# Tuning a minibinder against a YkgJ family cysteine cluster protein

Target, from Candidatus Hadarchaeia: MNLRYPKNVHFECQRCAKCCGDGSHRGRNILLLEPEVKQISEATGSRPLSFASHSSSVQPYRYRMKKRGGKCVFLYGKACRIYKTRPLICNFYPFSLKRCNNGYKFEVSQECPGIGLGSALKESDFKEMFEKARKILQSS

Starting binder, 66 residues: YMNDEDEDAAFNLTMLMLLSEYGPSSFKTEAEIDAFFEEEAKLLSPKSRKKMKKMKENFKKEFRAQ

Predicted complex (target, then binder):
């Protein structure tokens, strides 16, 4: 099984907060692993059920971040209060994986204003991104 | 190239990103849920397809509860 990546992709996060809430044409459900909820709880001093609710529908993601007015409860203006401890779903944005013949391929959300900015991403950057995600998933 | 653990992680990431946009409230009927998951299952390995079947049943349970 192969992992394919897009070529000629430039990316730099502009702190635009589009990944932190519902958009005009799509919802945003921030799904969380139990270790991520623990990490956020420790970093913020908040109890898990004050910022997340249980969800059993998408294992291994047992929690869902609460929203205020369609936005993540940790979004204040355009500033994420937990940026340093962002869960996997937020760290991976604007990238995703899609199943294809013989493997998976990276895809890029065109809604992200950081696409086209910054340094060119290499195959090694995508592989590193996947490896970090794999480690988090295996530890949960 | 990819071992079973890497494939499992790729599957979980794929579902994470897909279901960030679709929850039980995105559907009107269980038939729509079945069609959605069937379309997403088309190219999956037998192991990943088995996991998706469990995920679909949990999704339908949450759908019925709302």
């Amino acid at each position: 099984m192969n992992l394919r990546y897009p070529k000629n992709v430039h990316f730099e996060c502009q702190r635009c907060a589009k990944c932190c809430g519902d958009g005009s044409h799509r919802g945003r459900n921030i799904l969380l692993l139990e270790p991520e909820v623990k990490q956020i709880s420790e970093a913020t001093g908040s109890r898990p059920l004050s910022f997340a609710s249980h969800s059993s529908s998408v294992q291994p993601y047992r929690y869902r971040m609460k929203k205020r007015g369609g936005k993540c409860v940790f979004l204040y203006g355009k500033a994420c209060r937990i940026y340093k401890t962002r869960p996997l779903i937020c760290n991976f944005y604007p990238f995703s994986l899609k199943r294809c013949n013989n493997g998976y391929k990276f895809e890029v959300s065109q809604e992200c204003p950081g696409i086209g900015l910054g340094s060119a991403l290499k195959e090694s950057d995508f592989k590193e991104m996947f490896e970090k995600a794999r480690k988090i998933l295996q530890s949960s | 190239y990819m071992n079973d653990e890497d494939e499992d992680a790729a599957f979980n990431l794929t579902m994470l990103m897909l279901l960030s946009e679709y929850g039980p409230s995105s559907f009107k009927t269980e038939a729509e849920i079945d069609a959605f998951f069937e379309e997403e299952a088309k190219l999956l390995s037998p192991k990943s397809r088995k996991k998706m079947k469990k995920m679909k049943e949990n999704f339908k349970k949450e759908f019925r509860a709302q």

The binder lays its first helix across a hydrophobic target surface that includes I89, F92, L97 and F130. The end of helix 2 and the following loop meet target R99, while helix 3 rests against target S57 and V58. All structures and binding outcomes here are computed rather than measured.

Each variant is compared with the parent sequence, meaning the best design so far. Mutations carry forward only where I say so.

## Helix 3 and the N-terminal end

E62D, in helix 3, produces essentially unaltered predicted binding. The glutamate forms a salt bridge with target R64 and a hydrogen bond to S57. The shorter aspartate gives up the bridge but hydrogen-bonds to both target S56 and S57, which may be an even trade.

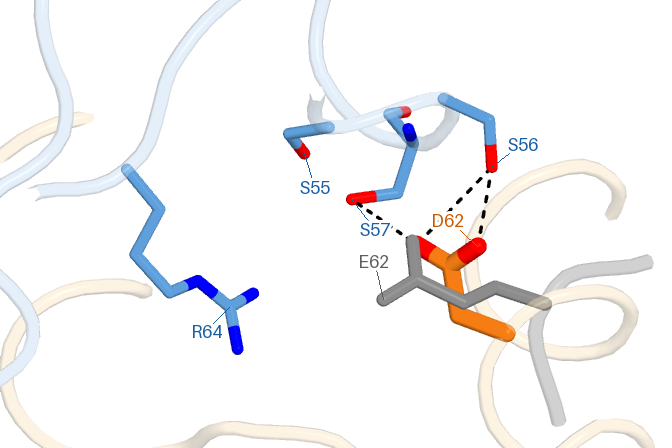
E62D with the old side chain in gray, the new one in orange, and target S55, S56, S57 and R64 in blue. Dashes in these pictures mark polar contacts in a single prediction; the text follows the consensus of the predictions, so the two can differ.

With A9Q, in helix 1, affinity is expected to decrease. Alanine sits against target F130 and R134, whereas glutamine leaves F130 and lies along R134 and L137. A long polar side chain probably fits this spot less well than a methyl group.

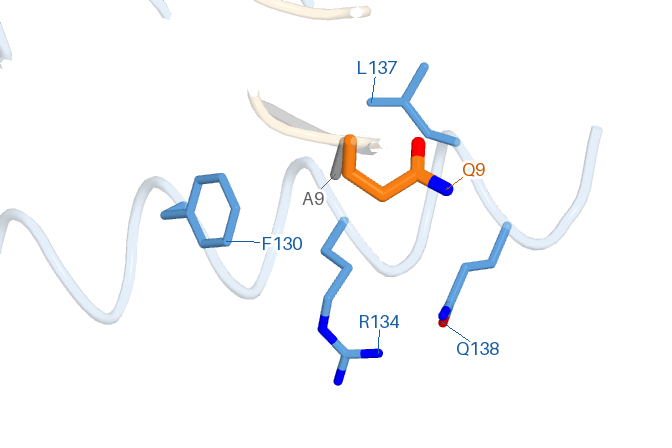
A9Q beside target F130, R134, L137 and Q138.

The variant combining M2V, in the N-terminal loop, with E7W, in helix 1, is predicted to lose strength against the parent sequence. Valine gives up methionine's packing with target M1 and L3 and its backbone hydrogen bond to target M1. Tryptophan adds contacts with target R99, N102, G103 and Y104, but either mutation could be responsible for the loss.

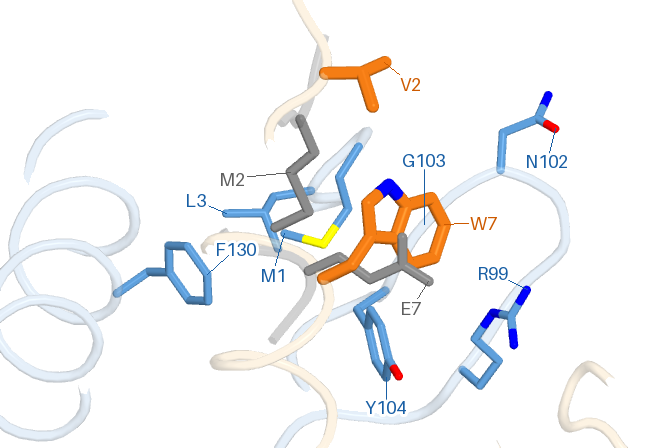
M2V and E7W with target residues including M1, L3, R99 and Y104.

## The loop after helix 2

When L44Y is introduced, predicted binding improves. Leucine touches only target R99, while tyrosine also reaches Y104. Its broad ring plausibly suits a surface made of an arginine and an aromatic residue, although contacts shift elsewhere too. L44Y joins the parent sequence.

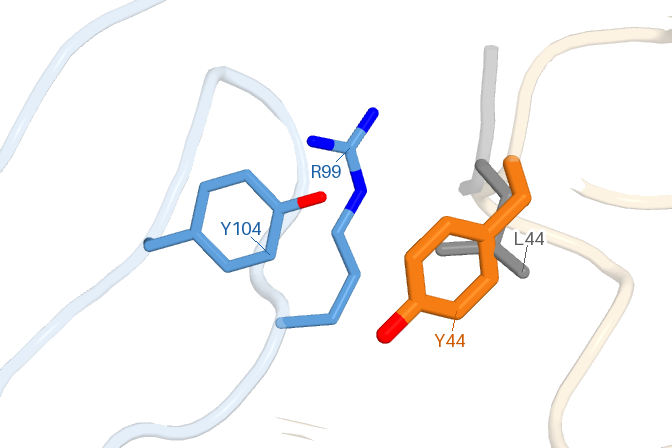
L44Y next to target R99 and Y104.

## Along helix 1

Y1N at the N-terminus and D6E in helix 1 modify the binder together, and its computed affinity rises. Position 1 hardly meets the target as either residue. E6 still lies against target F130 and near the like-charged E131, and it lacks the aspartate's salt bridge to target R134. Binder N12 regains a hydrogen bond to target Y61, and binder L13 regains contact with target F130. These shifts don't clearly explain the gain, and neither mutation can take sole credit. Both carry forward.

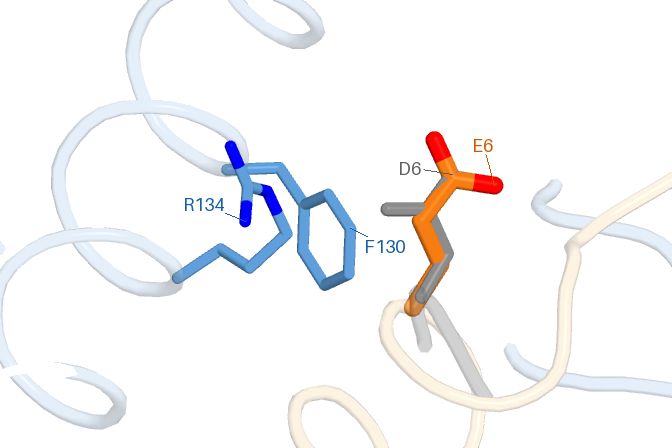
D6E beside target F130 and R134.

E6M, at the same helix position, yields about the same predicted binding. Methionine removes the charge near target E131 and swaps target F130 for M1. Binder E7 gains a salt bridge to target R99, while binder M2 loses its hold on target M1, so the changes may cancel.

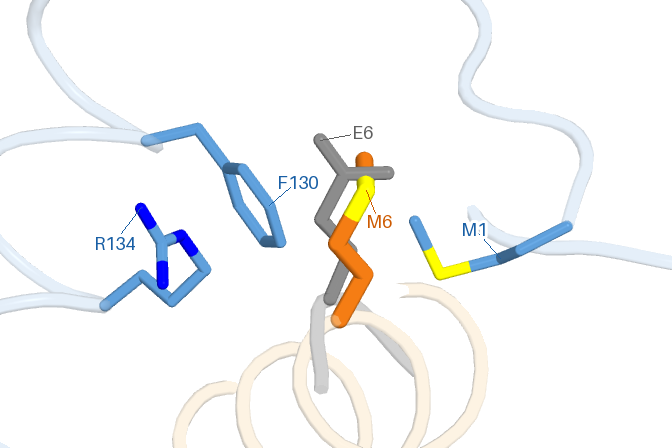
E6M with target M1, F130 and R134.

With E5K and A10L, both in helix 1, affinity is expected to stay put. Lysine loses the glutamate's salt bridge to target R134 and hydrogen bond to Q138. Leucine keeps alanine's contacts with target Y104 and F130 and adds L3 and L97. There seems to be room at position 10, though the pair doesn't reveal what leucine does alone.

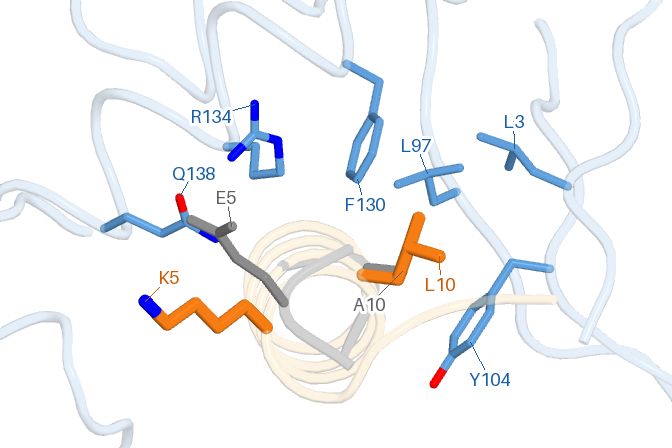
E5K and A10L among target L3, L97, Y104, F130, R134 and Q138.

The L16A variant, further along helix 1, makes a stronger modelled interaction than the parent sequence. Leucine contacts target L31, Y61, L88 and I89, and alanine retains only Y61. Binder N12 also loses contacts, but binder M15, L19 and S20 gain them with target V58, R64 and I30, respectively. My reading is that less bulk lets this end of the helix settle more comfortably. L16A is kept.

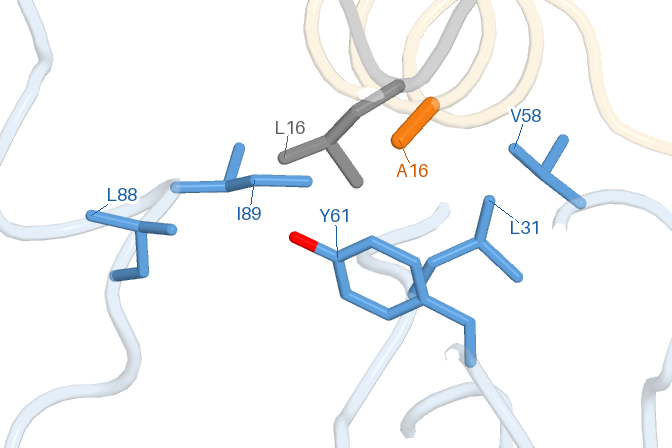
L16A surrounded by target L31, V58, Y61, L88 and I89.

When E21D is introduced at the end of helix 1, predicted binding is essentially unchanged. Both residues rest against target R26. Aspartate moves the salt bridge from target K98 to R28, and a backbone hydrogen bond from target N29 to G27. This basic neighborhood apparently offers a partner to either acid.

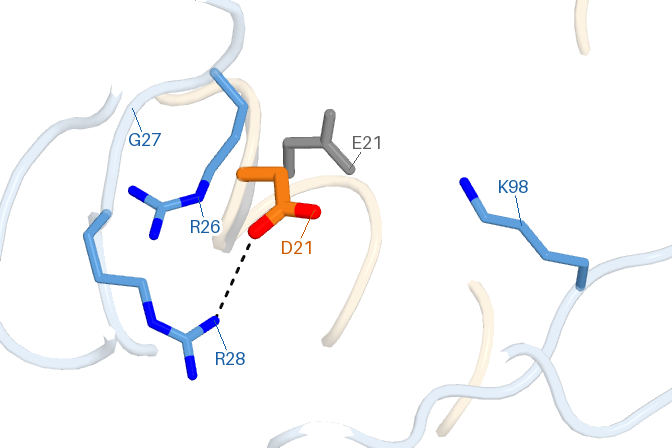
E21D near target R26, G27, R28 and K98.

E5Q removes a charge early in helix 1, and computed affinity holds steady. The salt bridge to target R134 disappears, and glutamine only grazes R134 and Q138. That suggests the bridge contributes little, as is common for ion pairs exposed to water.

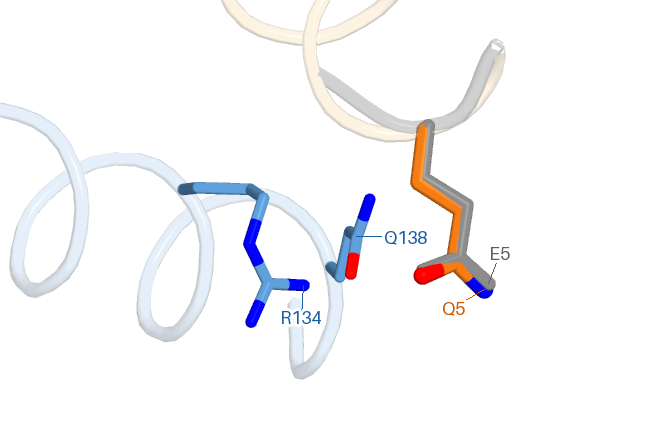
E5Q beside target R134 and Q138.

## The end of helix 1 and its surroundings

S20F, late in helix 1, produces no real change in predicted binding. Serine hydrogen-bonds to the backbone of target L31 and touches I30 and I89. Phenylalanine sacrifices that bond, adds packing with target R28 and Y93, and keeps the backbone-to-backbone bond with target N29. The extra packing may repay the lost polar contacts.

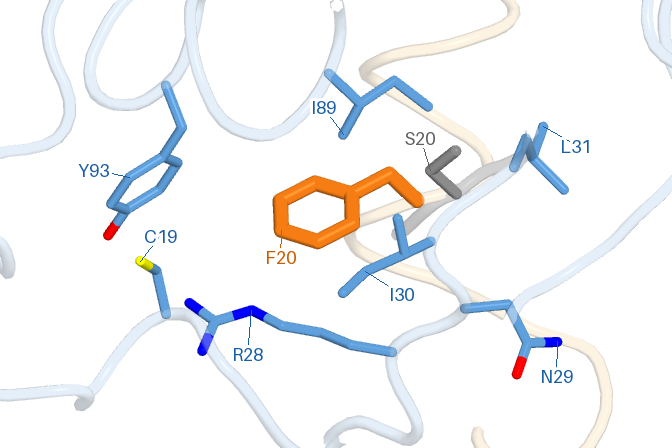
S20F with target residues including R28, N29, I30, L31, I89 and Y93.

With Y22N in the loop after helix 1 and M55I in helix 3, affinity is predicted to stay level. Position 22 has only glancing contact either way. Isoleucine largely loses methionine's packing against target S57 and V58, while binder N58 picks up contact with target S57, perhaps compensating.

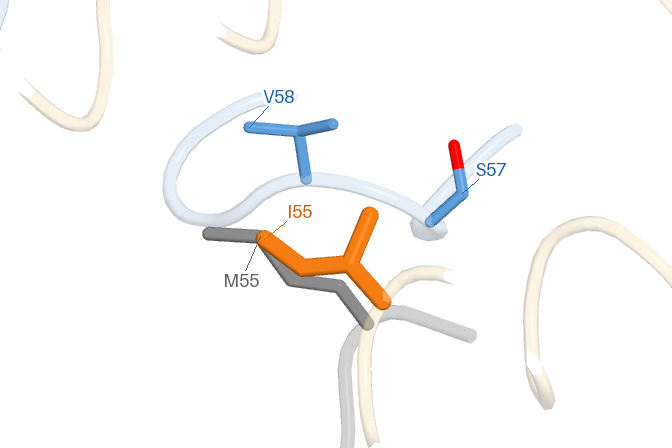
M55I opposite target S57 and V58.

The G23R variant, in the loop after helix 1, is predicted to bind more weakly than the parent sequence. Glycine scarcely engages the target, whereas arginine hydrogen-bonds to target N29 but brings a positive charge near target K67. Binder M15, L19 and S20 also lose the contacts that arrived with L16A. Repulsion, added bulk or the loss of glycine's backbone freedom could each contribute.

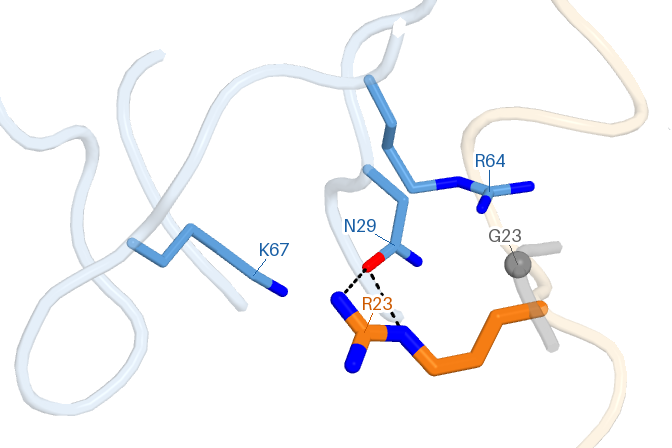
G23R near target N29, R64 and K67.

When S20W goes into helix 1, modelled binding is left much as it was. Like phenylalanine, tryptophan reaches target R28 and Y93 and preserves the backbone pairing with N29, while losing serine's bond to target L31. The site seems to accept large rings without rewarding them.

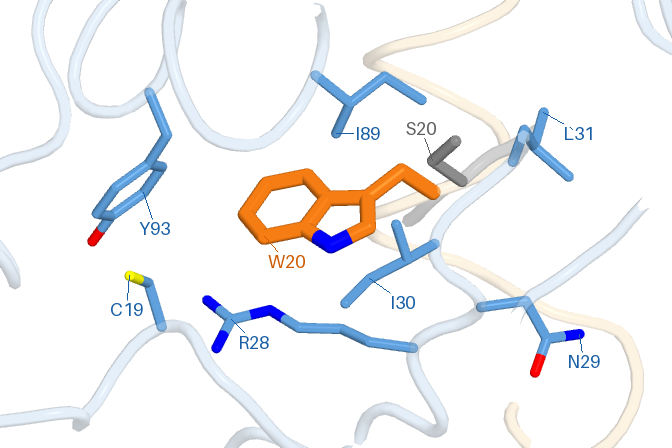
S20W with target residues including R28, N29, I30, L31, I89 and Y93.

## Facing the target strand from L97 to R99

E40Y modifies helix 2, and predicted affinity holds steady. Glutamate only brushes target R99, and tyrosine finds no lasting contact, so there is probably little at stake for either.

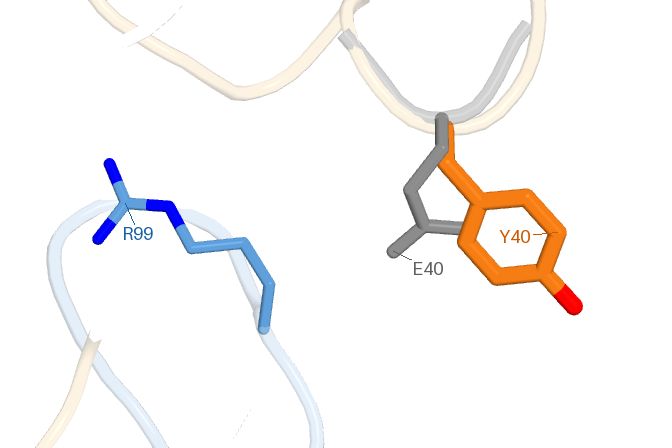
E40Y shown with target R99.

T14A, in the middle of helix 1, gives essentially unaltered computed binding. Threonine lies against target L97, K98 and Y104, and alanine keeps only Y104. Binder E21 also loses its salt bridge to target K98. The contacts don't explain why these losses cost so little.

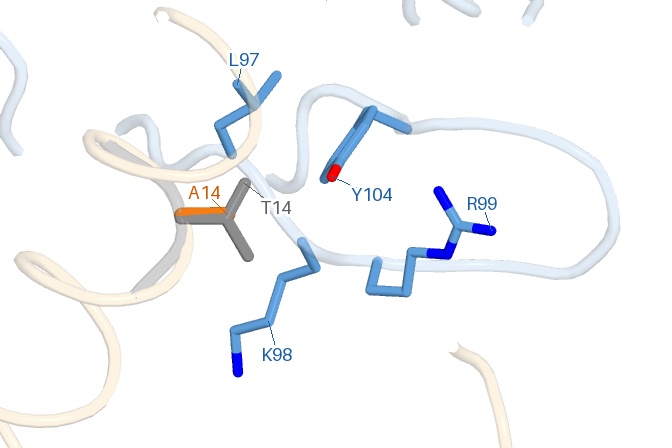
T14A beside target L97, K98, R99 and Y104.

## The whole interface

The best design carries Y1N, D6E, L16A and L44Y. It is predicted to bind far better than the starting binder, and its interface is modelled with confidence.

Its sequence: NMNDEEEDAAFNLTMAMLLSEYGPSSFKTEAEIDAFFEEEAKLYSPKSRKKMKKMKENFKKEFRAQ

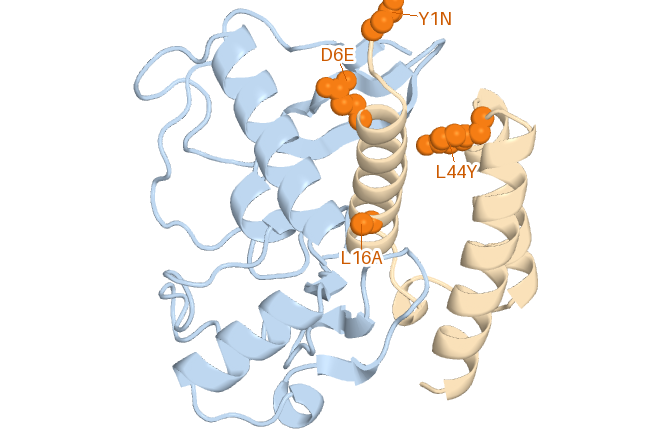
The final complex, with the target in pale blue, the binder in pale orange and side chains that differ from the start as orange spheres.

The predictions favor a hydrophobic face on helix 1, with binder L13 and M17 against target F92 and L97, although that rests on contacts alone because neither is mutated. Around them, they favor alanine over glutamine at binder position 9, alanine over leucine at 16, and tyrosine at 44 to span target R99 and Y104. Binder N1 and E6 are favored as a pair, with methionine doing about as well at 6.

There is more latitude elsewhere in the binder. Position 20 takes serine or a large aromatic, each keeping the backbone bond to target N29. Positions 21 and 62 take either acid, 14 tolerates alanine, and 5 and 40 need no charge. Besides the larger residues at 9 and 16, the predictions argue against combining M2V with E7W, and against placing arginine at binder position 23, close to target K67.